# Designing a minibinder against a type I restriction-modification specificity protein

The target is a bacterial protein containing a DNA specificity domain of a type I restriction-modification system.

Target sequence: MAFETLYSKAGEGGTPTTSNTEFYDNGSIPFIKIDDLSNKYLSANKDYITELGLKKSSAWLIPTHSIIYSNGATIGAISINKYPVCTKQGILGIVPNTNIDVEFLYYFMQSSYFQKEVERVVTEGTMKTAYLKDINHIKCPIPDLDRQKEISHLLSVLSLKEDVERQLLQKYQIQKQYLLRKMFI

The site follows a long helix from about R147 to K171, where hydrophobic I151, L154, L155, V157 and L158 sit among charged residues. Beside it are a shorter helical stretch, Y107 to Y113, and a loop containing P141 and P143.

The starting binder has 71 residues and three helices: SIEDLFDEIEELLEKLSDSPDTKPVVKNLLRKVKEVMKNGSSPDALKKVVQQFLDDMLEIFEDDDDDDDDD

Computed backbone of the complex, before any changes:
Amino acid sequence: MAFETLYSKAGEGGTPTTSNTEFYDNGSIPFIKIDDLSNKYLSANKDYITELGLKKSSAWLIPTHSIIYSNGATIGAISINKYPVCTKQGILGIVPNTNIDVEFLYYFMQSSYFQKEVERVVTEGTMKTAYLKDINHIKCPIPDLDRQKEISHLLSVLSLKEDVERQLLQKYQIQKQYLLRKMFI
Amino acid sequence: SIEDLFDEIEELLEKLSDSPDTKPVVKNLLRKVKEVMKNGSSPDALKKVVQQFLDDMLEIFEDDDDDDDDD
């Protein structure tokens, strides 16, 4: 099924005119930039815009539990929002349909398959860009919702950070030492 | 706890190992995770194992959309 069938709304954000302090000062709406896309779930916000900034720009309020995906500069940076946010230009908001698990979509869009398909539609220029209109045609082999949730849960457990890998190795070495002691009585 | 994490992984793998197509992919994932843990590989080694697992599962899902020719 085509990528465009996975969402109810998608689009780039927009940057309110930066010289107008009424769009930024005392703003309460989180405004997402590329540097914020380092974690699976968005954490602390650095930047905010005002409701006036939202109204007077091409920014739009992305509802909770959406994909936040960089389609320019650092193509492929990705996070999920836990509260409504706006993004700068070059960062897509993707609001999944009800039959699409947002965590599965988060992992799917990081798969080697999806990354290769995005690379095929990158437009060359001063800066590489993967436009949504081209991403929309990528064929996505998506299973039913129950299967999506099973896989995303497993991947979440396995993708626990470097600490998980180190902790598992330490546990394996401790178990190995324990078994060796038992063999000597 | 780390022991609880291993138990959770095994339970999740059992749920995914529900067909002749998924069983070998799940078994290979478990084997590769154990190899990464044993050899003390870089942090990126586990990421590669996870990505390969997802790609293998996606190929199964793609084949399920095809005709009735399964054998």
């Amino acid at each position: 099924m085509a990528f465009e069938t996975l969402y109810s709304k998608a689009g780039e954000g927009g940057t309110p005119t930066t010289s107008n302090t009424e769009f930024y000062d005392n703003g309460s709406i989180p405004f997402i930039k590329i540097d914020d896309l380092s974690n699976k779930y968005l954490s602390a916000n650095k930047d905010y815009i005002t409701e006036l900034g939202l109204k007077k720009s091409s920014a739009w309020l992305i509802p909770t539990h959406s994909i936040i995906y960089s389609n320019g500069a650092t193509i492929g940076a990705i996070s999920i929002n836990k509260y409504p946010v706006c993004t700068k230009q070059g960062i897509l908001g993707i609001v999944p349909n009800t039959n699409i698990d947002v965590e599965f979509l988060y992992y799917f869009m990081q798969s080697s398959y999806f990354q290769k398909e995005v690379e095929r539609v990158v437009t060359e220029g001063t800066m590489k860009t993967a436009y949504l209109k081209d991403i929309n045609h990528i064929k996505c082999p998506i299973p039913d919702l129950d299967r999506q949730k099973e896989i995303s849960h497993l991947l979440s457990v396995l993708s626990l950070k470097e600490d998980v890998e180190r902790q598992l190795l330490q546990k394996y070495q401790i178990q190995k030492q324990y078994l060796l002691r038992k063999m000597f009585i | 706890s780390i022991e609880d994490l291993f138990d959770e992984i095994e339970e999740l793998l059992e749920k995914l190992s529900d067909s002749p197509d998924t069983k070998p992919v799940v078994k290979n994932l478990l084997r590769k995770v154990k190899e990464v843990m044993k050899n003390g590989s870089s942090p990126d080694a586990l990421k590669k194992v996870v990505q390969q697992f997802l790609d293998d599962m996606l190929e199964i899902f793609e084949d399920d959309d095809d005709d009735d020719d399964d054998d």

Every structure and binding effect described here is a computed prediction, and nothing has been measured. Each mutant is made from the best design so far and compared with it. Residues numbered up to 71 below are the binder's, and those above 100 are the target's.

## The helical faces

The first mutant is E3→K/L12→F/L54→V. In helix 1, E3 forms a salt bridge with K171 and L12 rests against H153 and L154, while L54 in helix 3 sits among Y107, S111 and L155. The combination ranks lower, and its position on the target is uncertain. A charge reversal and two changes of shape arrive together, so none can be singled out.

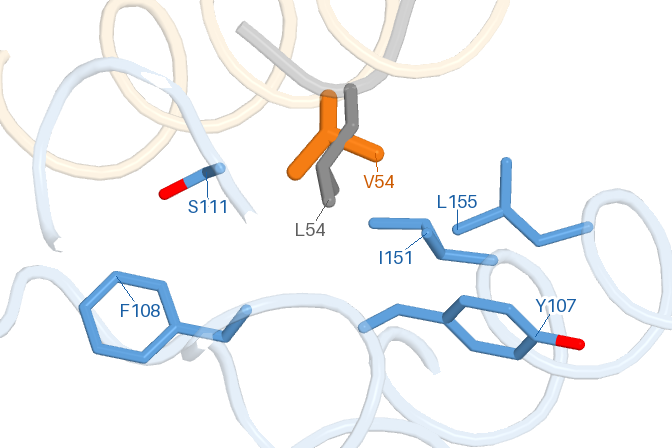
L54→V near Y107, S111 and L155, with the old side chain in gray, the new one in orange and target residues in blue. Dashes in these pictures mark polar contacts in a single prediction; the text goes by what most predictions agree on, which may be fewer bonds.

Next comes L12→Y/K38→L/L58→F. L12 lies on H153 and L154, K38 in helix 2 has no lasting contact, and L58 in helix 3 meets F108 and P141. This mutant is predicted to bind worse, with no reliable placement. Rings may crowd spaces that fit leucine, but the three replacements cannot be separated.

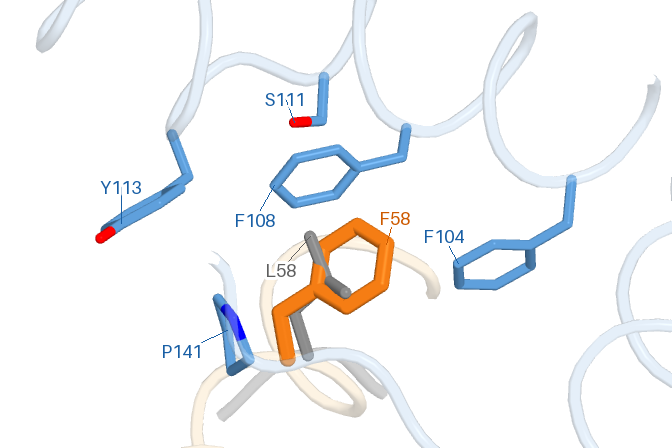
L58→F with target residues including F108, Y113 and P141.

V33→Y enlarges a helix 2 residue that only grazes L158. It is predicted to strengthen binding. Y33 lies against L158 and hydrogen-bonds to the backbone at L158 and E162. Helix 1 gains contacts with L160 and K161, while some with Q167 and L168 disappear. Tyrosine probably spans a gap that valine cannot, offering both a hydrophobic ring and a hydroxyl. Y33 is carried forward.

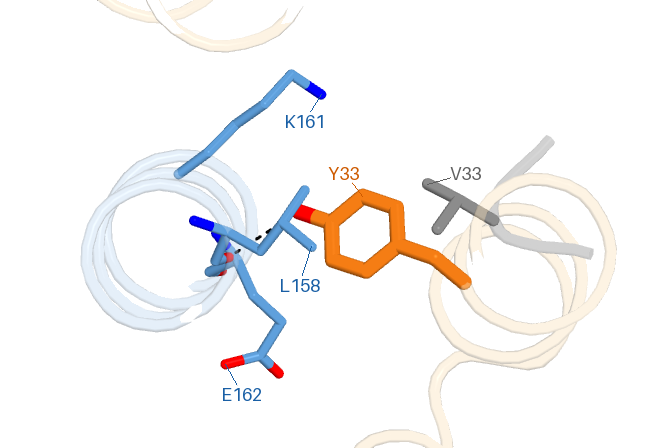
V33→Y beside L158, K161 and E162.

## The edges of the interface

E62→A shortens a helix 3 residue that brushes K139 and P141. The replacement is predicted to be harmless, with no clear gain, and is not adopted here. A62 settles against P141, which suggests that a methyl group is enough and the carboxylate contributes little.

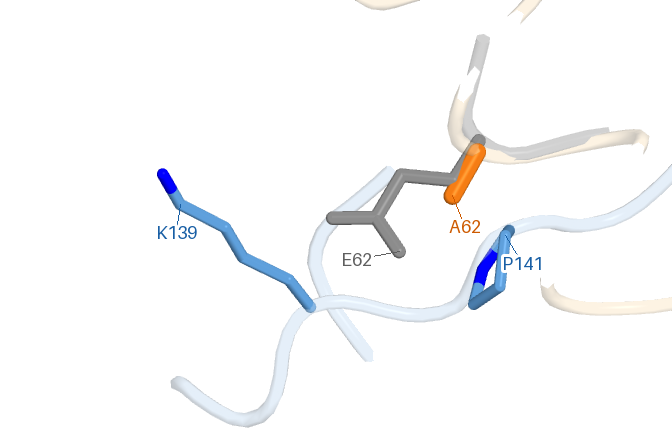
E62→A next to K139 and P141.

At the end of helix 1, D18 forms a salt bridge with R147, and the next mutant is D18→T. It ranks far lower, and no dependable binding arrangement emerges. Threonine is neutral and branched, so a likely explanation is that R147 loses a charged partner that anchors this end of the interface.

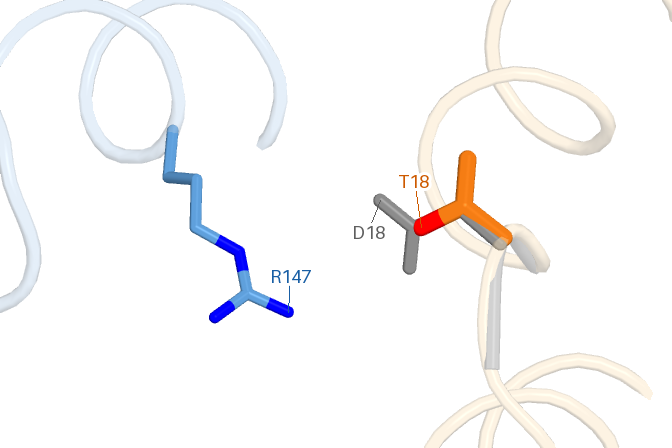
D18→T opposite R147.

G40→E adds a side chain in the loop between helices 2 and 3, where glycine has no regular contact with the target. The ranking is essentially unchanged, so G40 stays. The binder shifts and E40 makes a backbone hydrogen bond with K161, but contacts gained elsewhere appear to be offset by others lost.

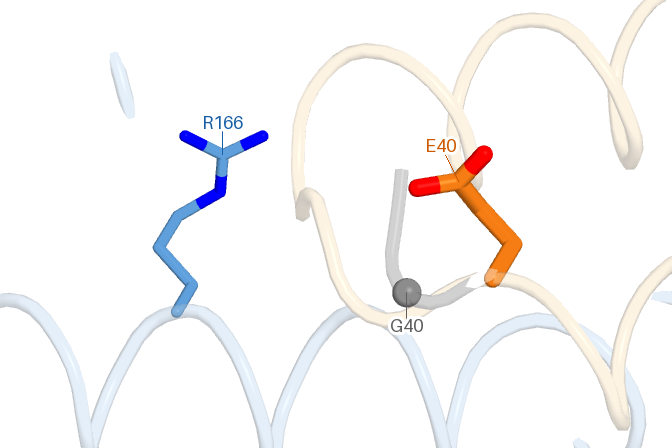
G40→E shown with R166.

## The hydrophobic middle and its neighbors

L54→A trims the leucine lodged among Y107, S111 and L155. This is predicted to weaken binding greatly, and the complex can no longer be modelled with confidence. Alanine probably leaves a cavity where leucine links two parts of the target's surface.

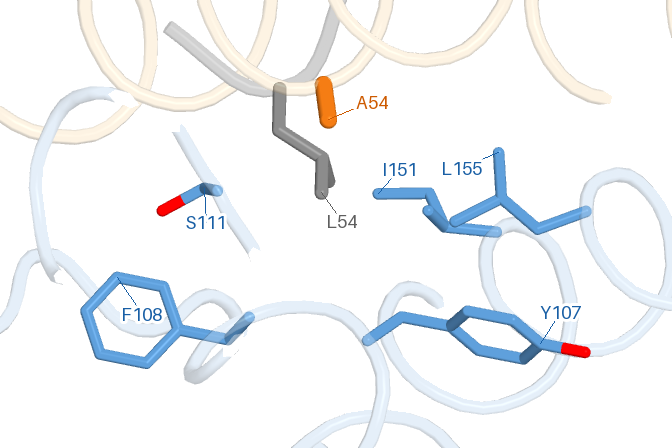
L54→A among Y107, F108, S111, I151 and L155.

In helix 1, L16 touches R147, I151 and L154. With L16→Y, the design ranks much lower and has no trustworthy placement. This space seems already well filled, leaving little room for a long ring with a polar tip.

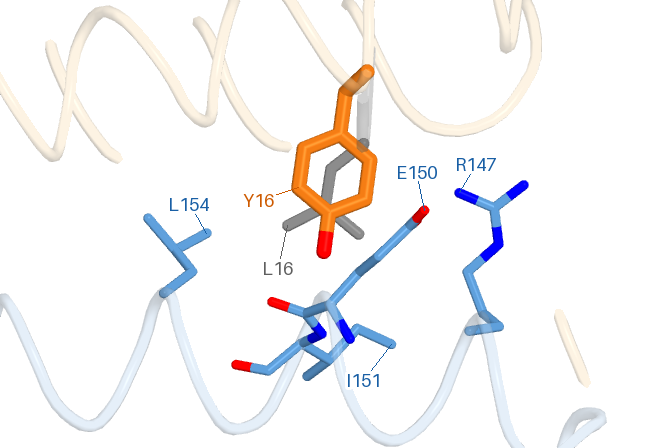
L16→Y facing R147, E150, I151 and L154.

I9→V/L29→A/S41→G shrinks three side chains. I9 in helix 1 touches V157, L158 and K161, L29 in helix 2 touches L158, and loop residue S41 has a backbone hydrogen bond with R166. Together the replacements are predicted to be harmful. The binder moves, V9 keeps only L158, and A29 and G41 have no persistent contacts. Thinner coverage of the long helix is a plausible cause, though each replacement's share is unknown.

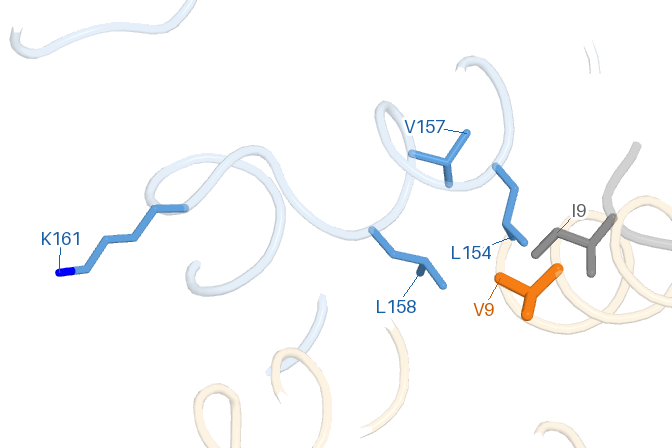
I9→V near L154, V157, L158 and K161.

D55→N swaps acid for amide in helix 3, where aspartate hydrogen-bonds to S112 and to the backbone of S112 and Y113. The mutant is predicted to bind worse. N55 keeps one hydrogen bond to S112 but loses the backbone bonds. A carboxylate, with two acceptor oxygens, probably suits the backbone NH groups here better than an amide does.

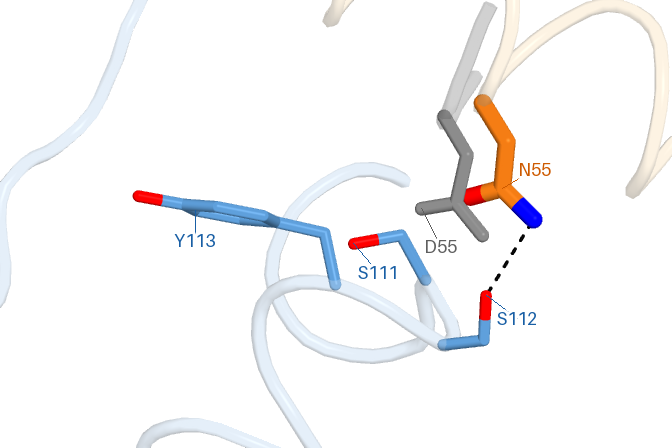
D55→N alongside S111, S112 and Y113.

M37→F alters a helix 2 residue that now lies against E162 and E165. It ranks lower. F37 touches K161 instead, and F6 and L29 lose their contacts with K161 and L158, respectively. Flexible methionine may follow this charged surface more easily than a rigid ring can.

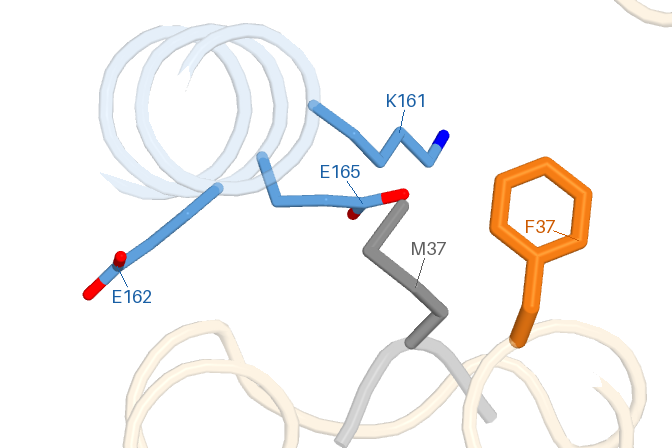
M37→F near K161, E162 and E165.

L54→D puts an acid in place of the leucine that meets Y107, S111 and L155. The replacement is predicted to be very harmful, and the binder's location becomes uncertain. Aspartate is shorter and costly to strip of water, so this result, like the alanine one, points to a need for hydrophobic bulk.

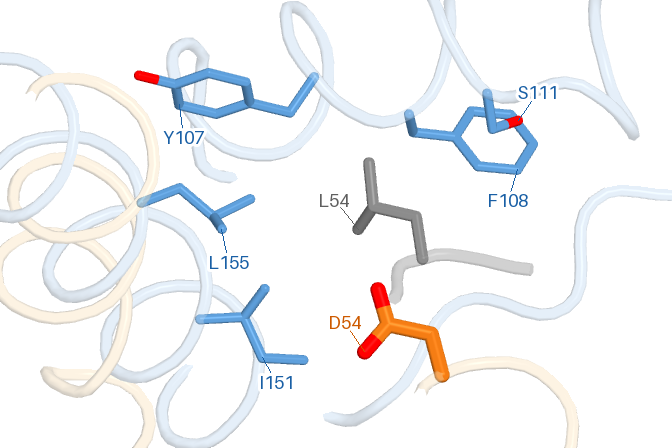
L54→D laid onto the earlier design's pose, with target residues including Y107, S111 and L155.

## The connecting loop and the two ends of the site

S41→R lengthens the loop residue that has a backbone hydrogen bond with R166. It is predicted to strengthen binding greatly. R41 lies along E165 and forms a salt bridge with it, while nearby P43 gains contacts with E165, R166 and L169. The charge pair and closer seating of this end of the binder probably outweigh the proximity of positive K161 and some lost helix 1 contacts. R41 joins Y33 in the best design so far.

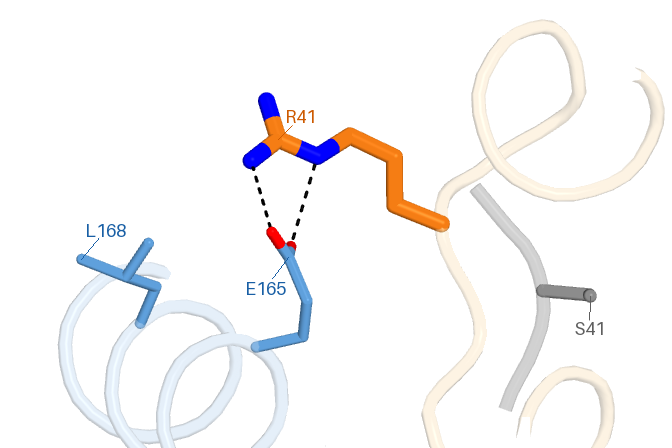
S41→R with E165 and L168, the old binder laid onto the new pose.

The next mutant is L16→I/R41→G/D55→N. Beforehand, L16 touches R147 and I151, R41 pairs with E165, and D55 hydrogen-bonds to S112 and its backbone. The trio ranks lower. I16 contacts E150, I151 and L154 and makes a backbone hydrogen bond with R147, but G41 loses the salt bridge and N55 loses its bond to the target backbone. Those losses fit the earlier results, although isoleucine's own effect remains unknown.

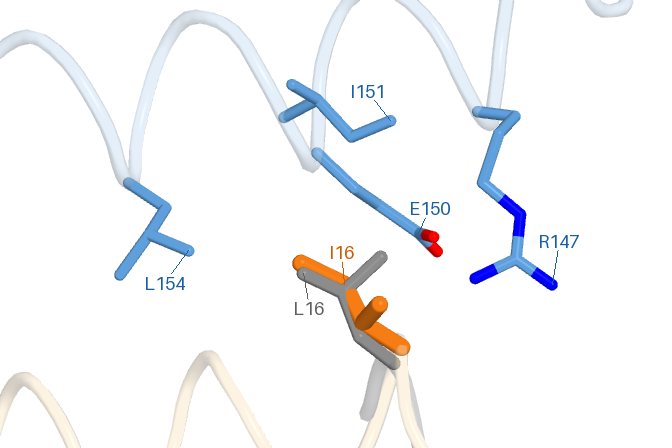
L16→I beside R147, E150, I151 and L154.

F61 in helix 3 nestles among P141, P143, R147 and I151. After F61→K, the design is predicted to bind far worse, and no convincing complex is found. Lysine lacks the flat face that suits prolines and would bring positive charge near R147, and either could explain the drop.

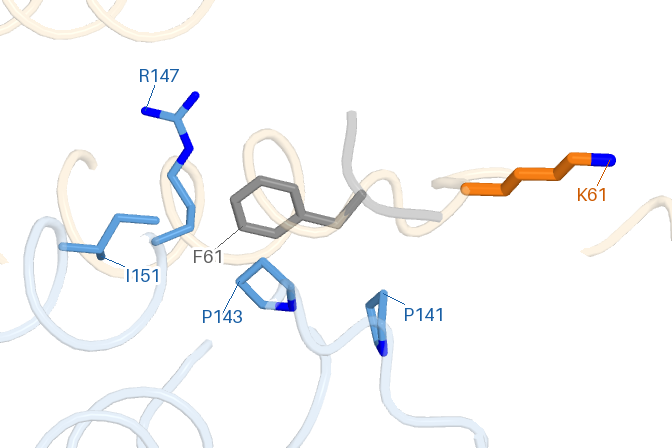
F61→K laid onto the earlier design's pose, among P141, P143, R147 and I151.

M37→R introduces a charge where methionine rests on E165. This mutant ranks far lower. R37 does form a salt bridge with E165, but it also sits close to K161, and P43 loses contact with E165 and L169. With R41 already present, a second arginine may crowd positive charge and unseat the start of helix 3. An added salt bridge does not guarantee a better design.

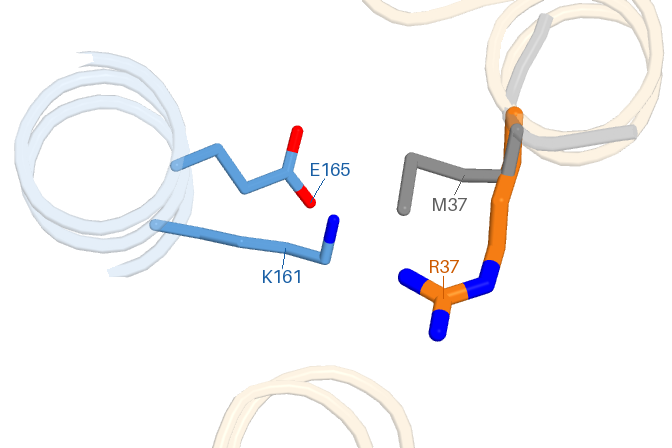
M37→R near K161 and E165.

## Along helix 3

E11→G/V50→G/E62→A involves helices 1 and 3. E11 has no consistent target contact, V50 touches L158, and E62 now touches P141. The combination is predicted to be helpful. G11 stays out of the interface, G50 only skims L155 and L158, and A62 keeps P141. Elsewhere, K15 and L16 gain E150 and L46 gains K161, while a few contacts go, including E8's hydrogen bond to H153.

These contacts do not clearly explain the gain, especially since glycine usually destabilizes helices. E62→A alone made little difference in an earlier design, and neither glycine is tested separately. All three replacements are carried forward.

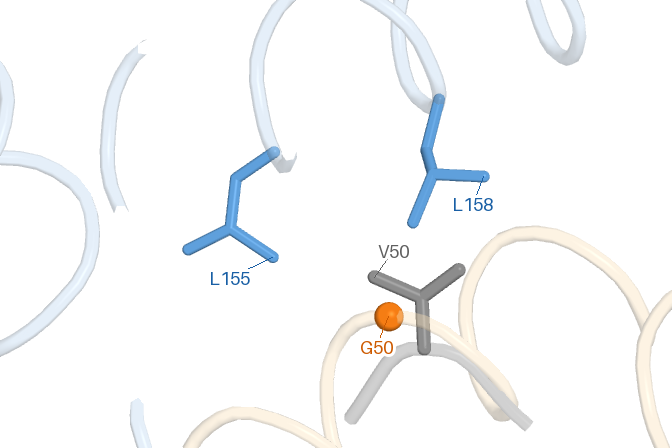
V50→G opposite L155 and L158.

M57→F changes a helix 3 methionine that rests against I151. It is predicted to weaken binding. F57 reaches both R147 and I151, but F61 loses I151 and L16 loses E150. The ring may be taking space that its neighbors use better.

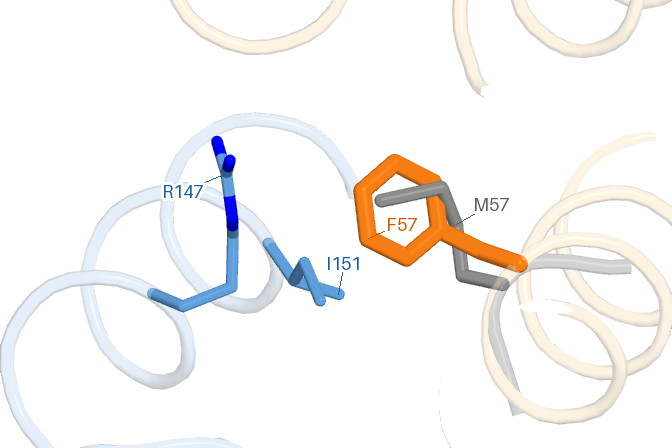
M57→F next to R147 and I151.

## The complete interface

The best design overall carries E11→G/V33→Y/S41→R/V50→G/E62→A. It ranks far higher than the starting binder, and its interface is predicted with confidence.

Final sequence: SIEDLFDEIEGLLEKLSDSPDTKPVVKNLLRKYKEVMKNGRSPDALKKVGQQFLDDMLEIFADDDDDDDDD

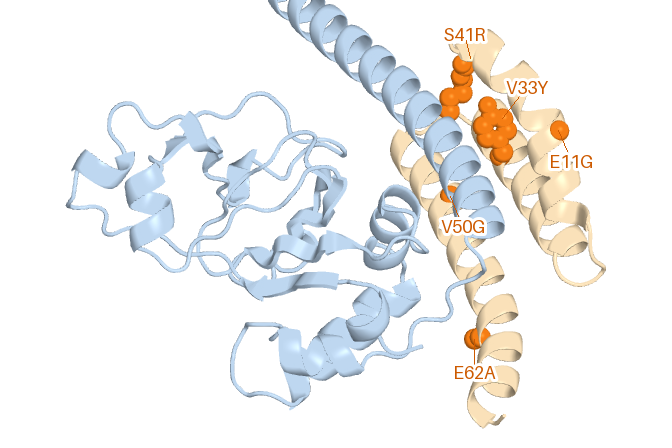
The final complex, with the target in pale blue, the binder in pale orange and side chains that differ from the start as orange spheres.

The predictions favor a closely fitted hydrophobic middle. Binder L54 fills the space by Y107, S111 and L155, F61 covers P141 and P143, and L16 and M57 sit near the R147 end of the long helix. I9, L12, L29 and L58 extend this surface, though they are only changed in combinations. Position 33 has room for a tyrosine against L158, and methionine fares best of the residues tried at 37.

Around that middle, the predictions favor precisely placed charges: aspartate at 18 for R147, aspartate at 55 for the S112 and Y113 backbone, and arginine at 41 for E165. Positions 40 and 62 tolerate the replacements tried, and the glycines at 11 and 50 are supported only as part of a set. The changes to avoid are shrinking or charging 54, putting lysine at 61, neutralizing 18 or 55, adding rings at 16, 37 or 57, and placing a second arginine at 37 beside R41.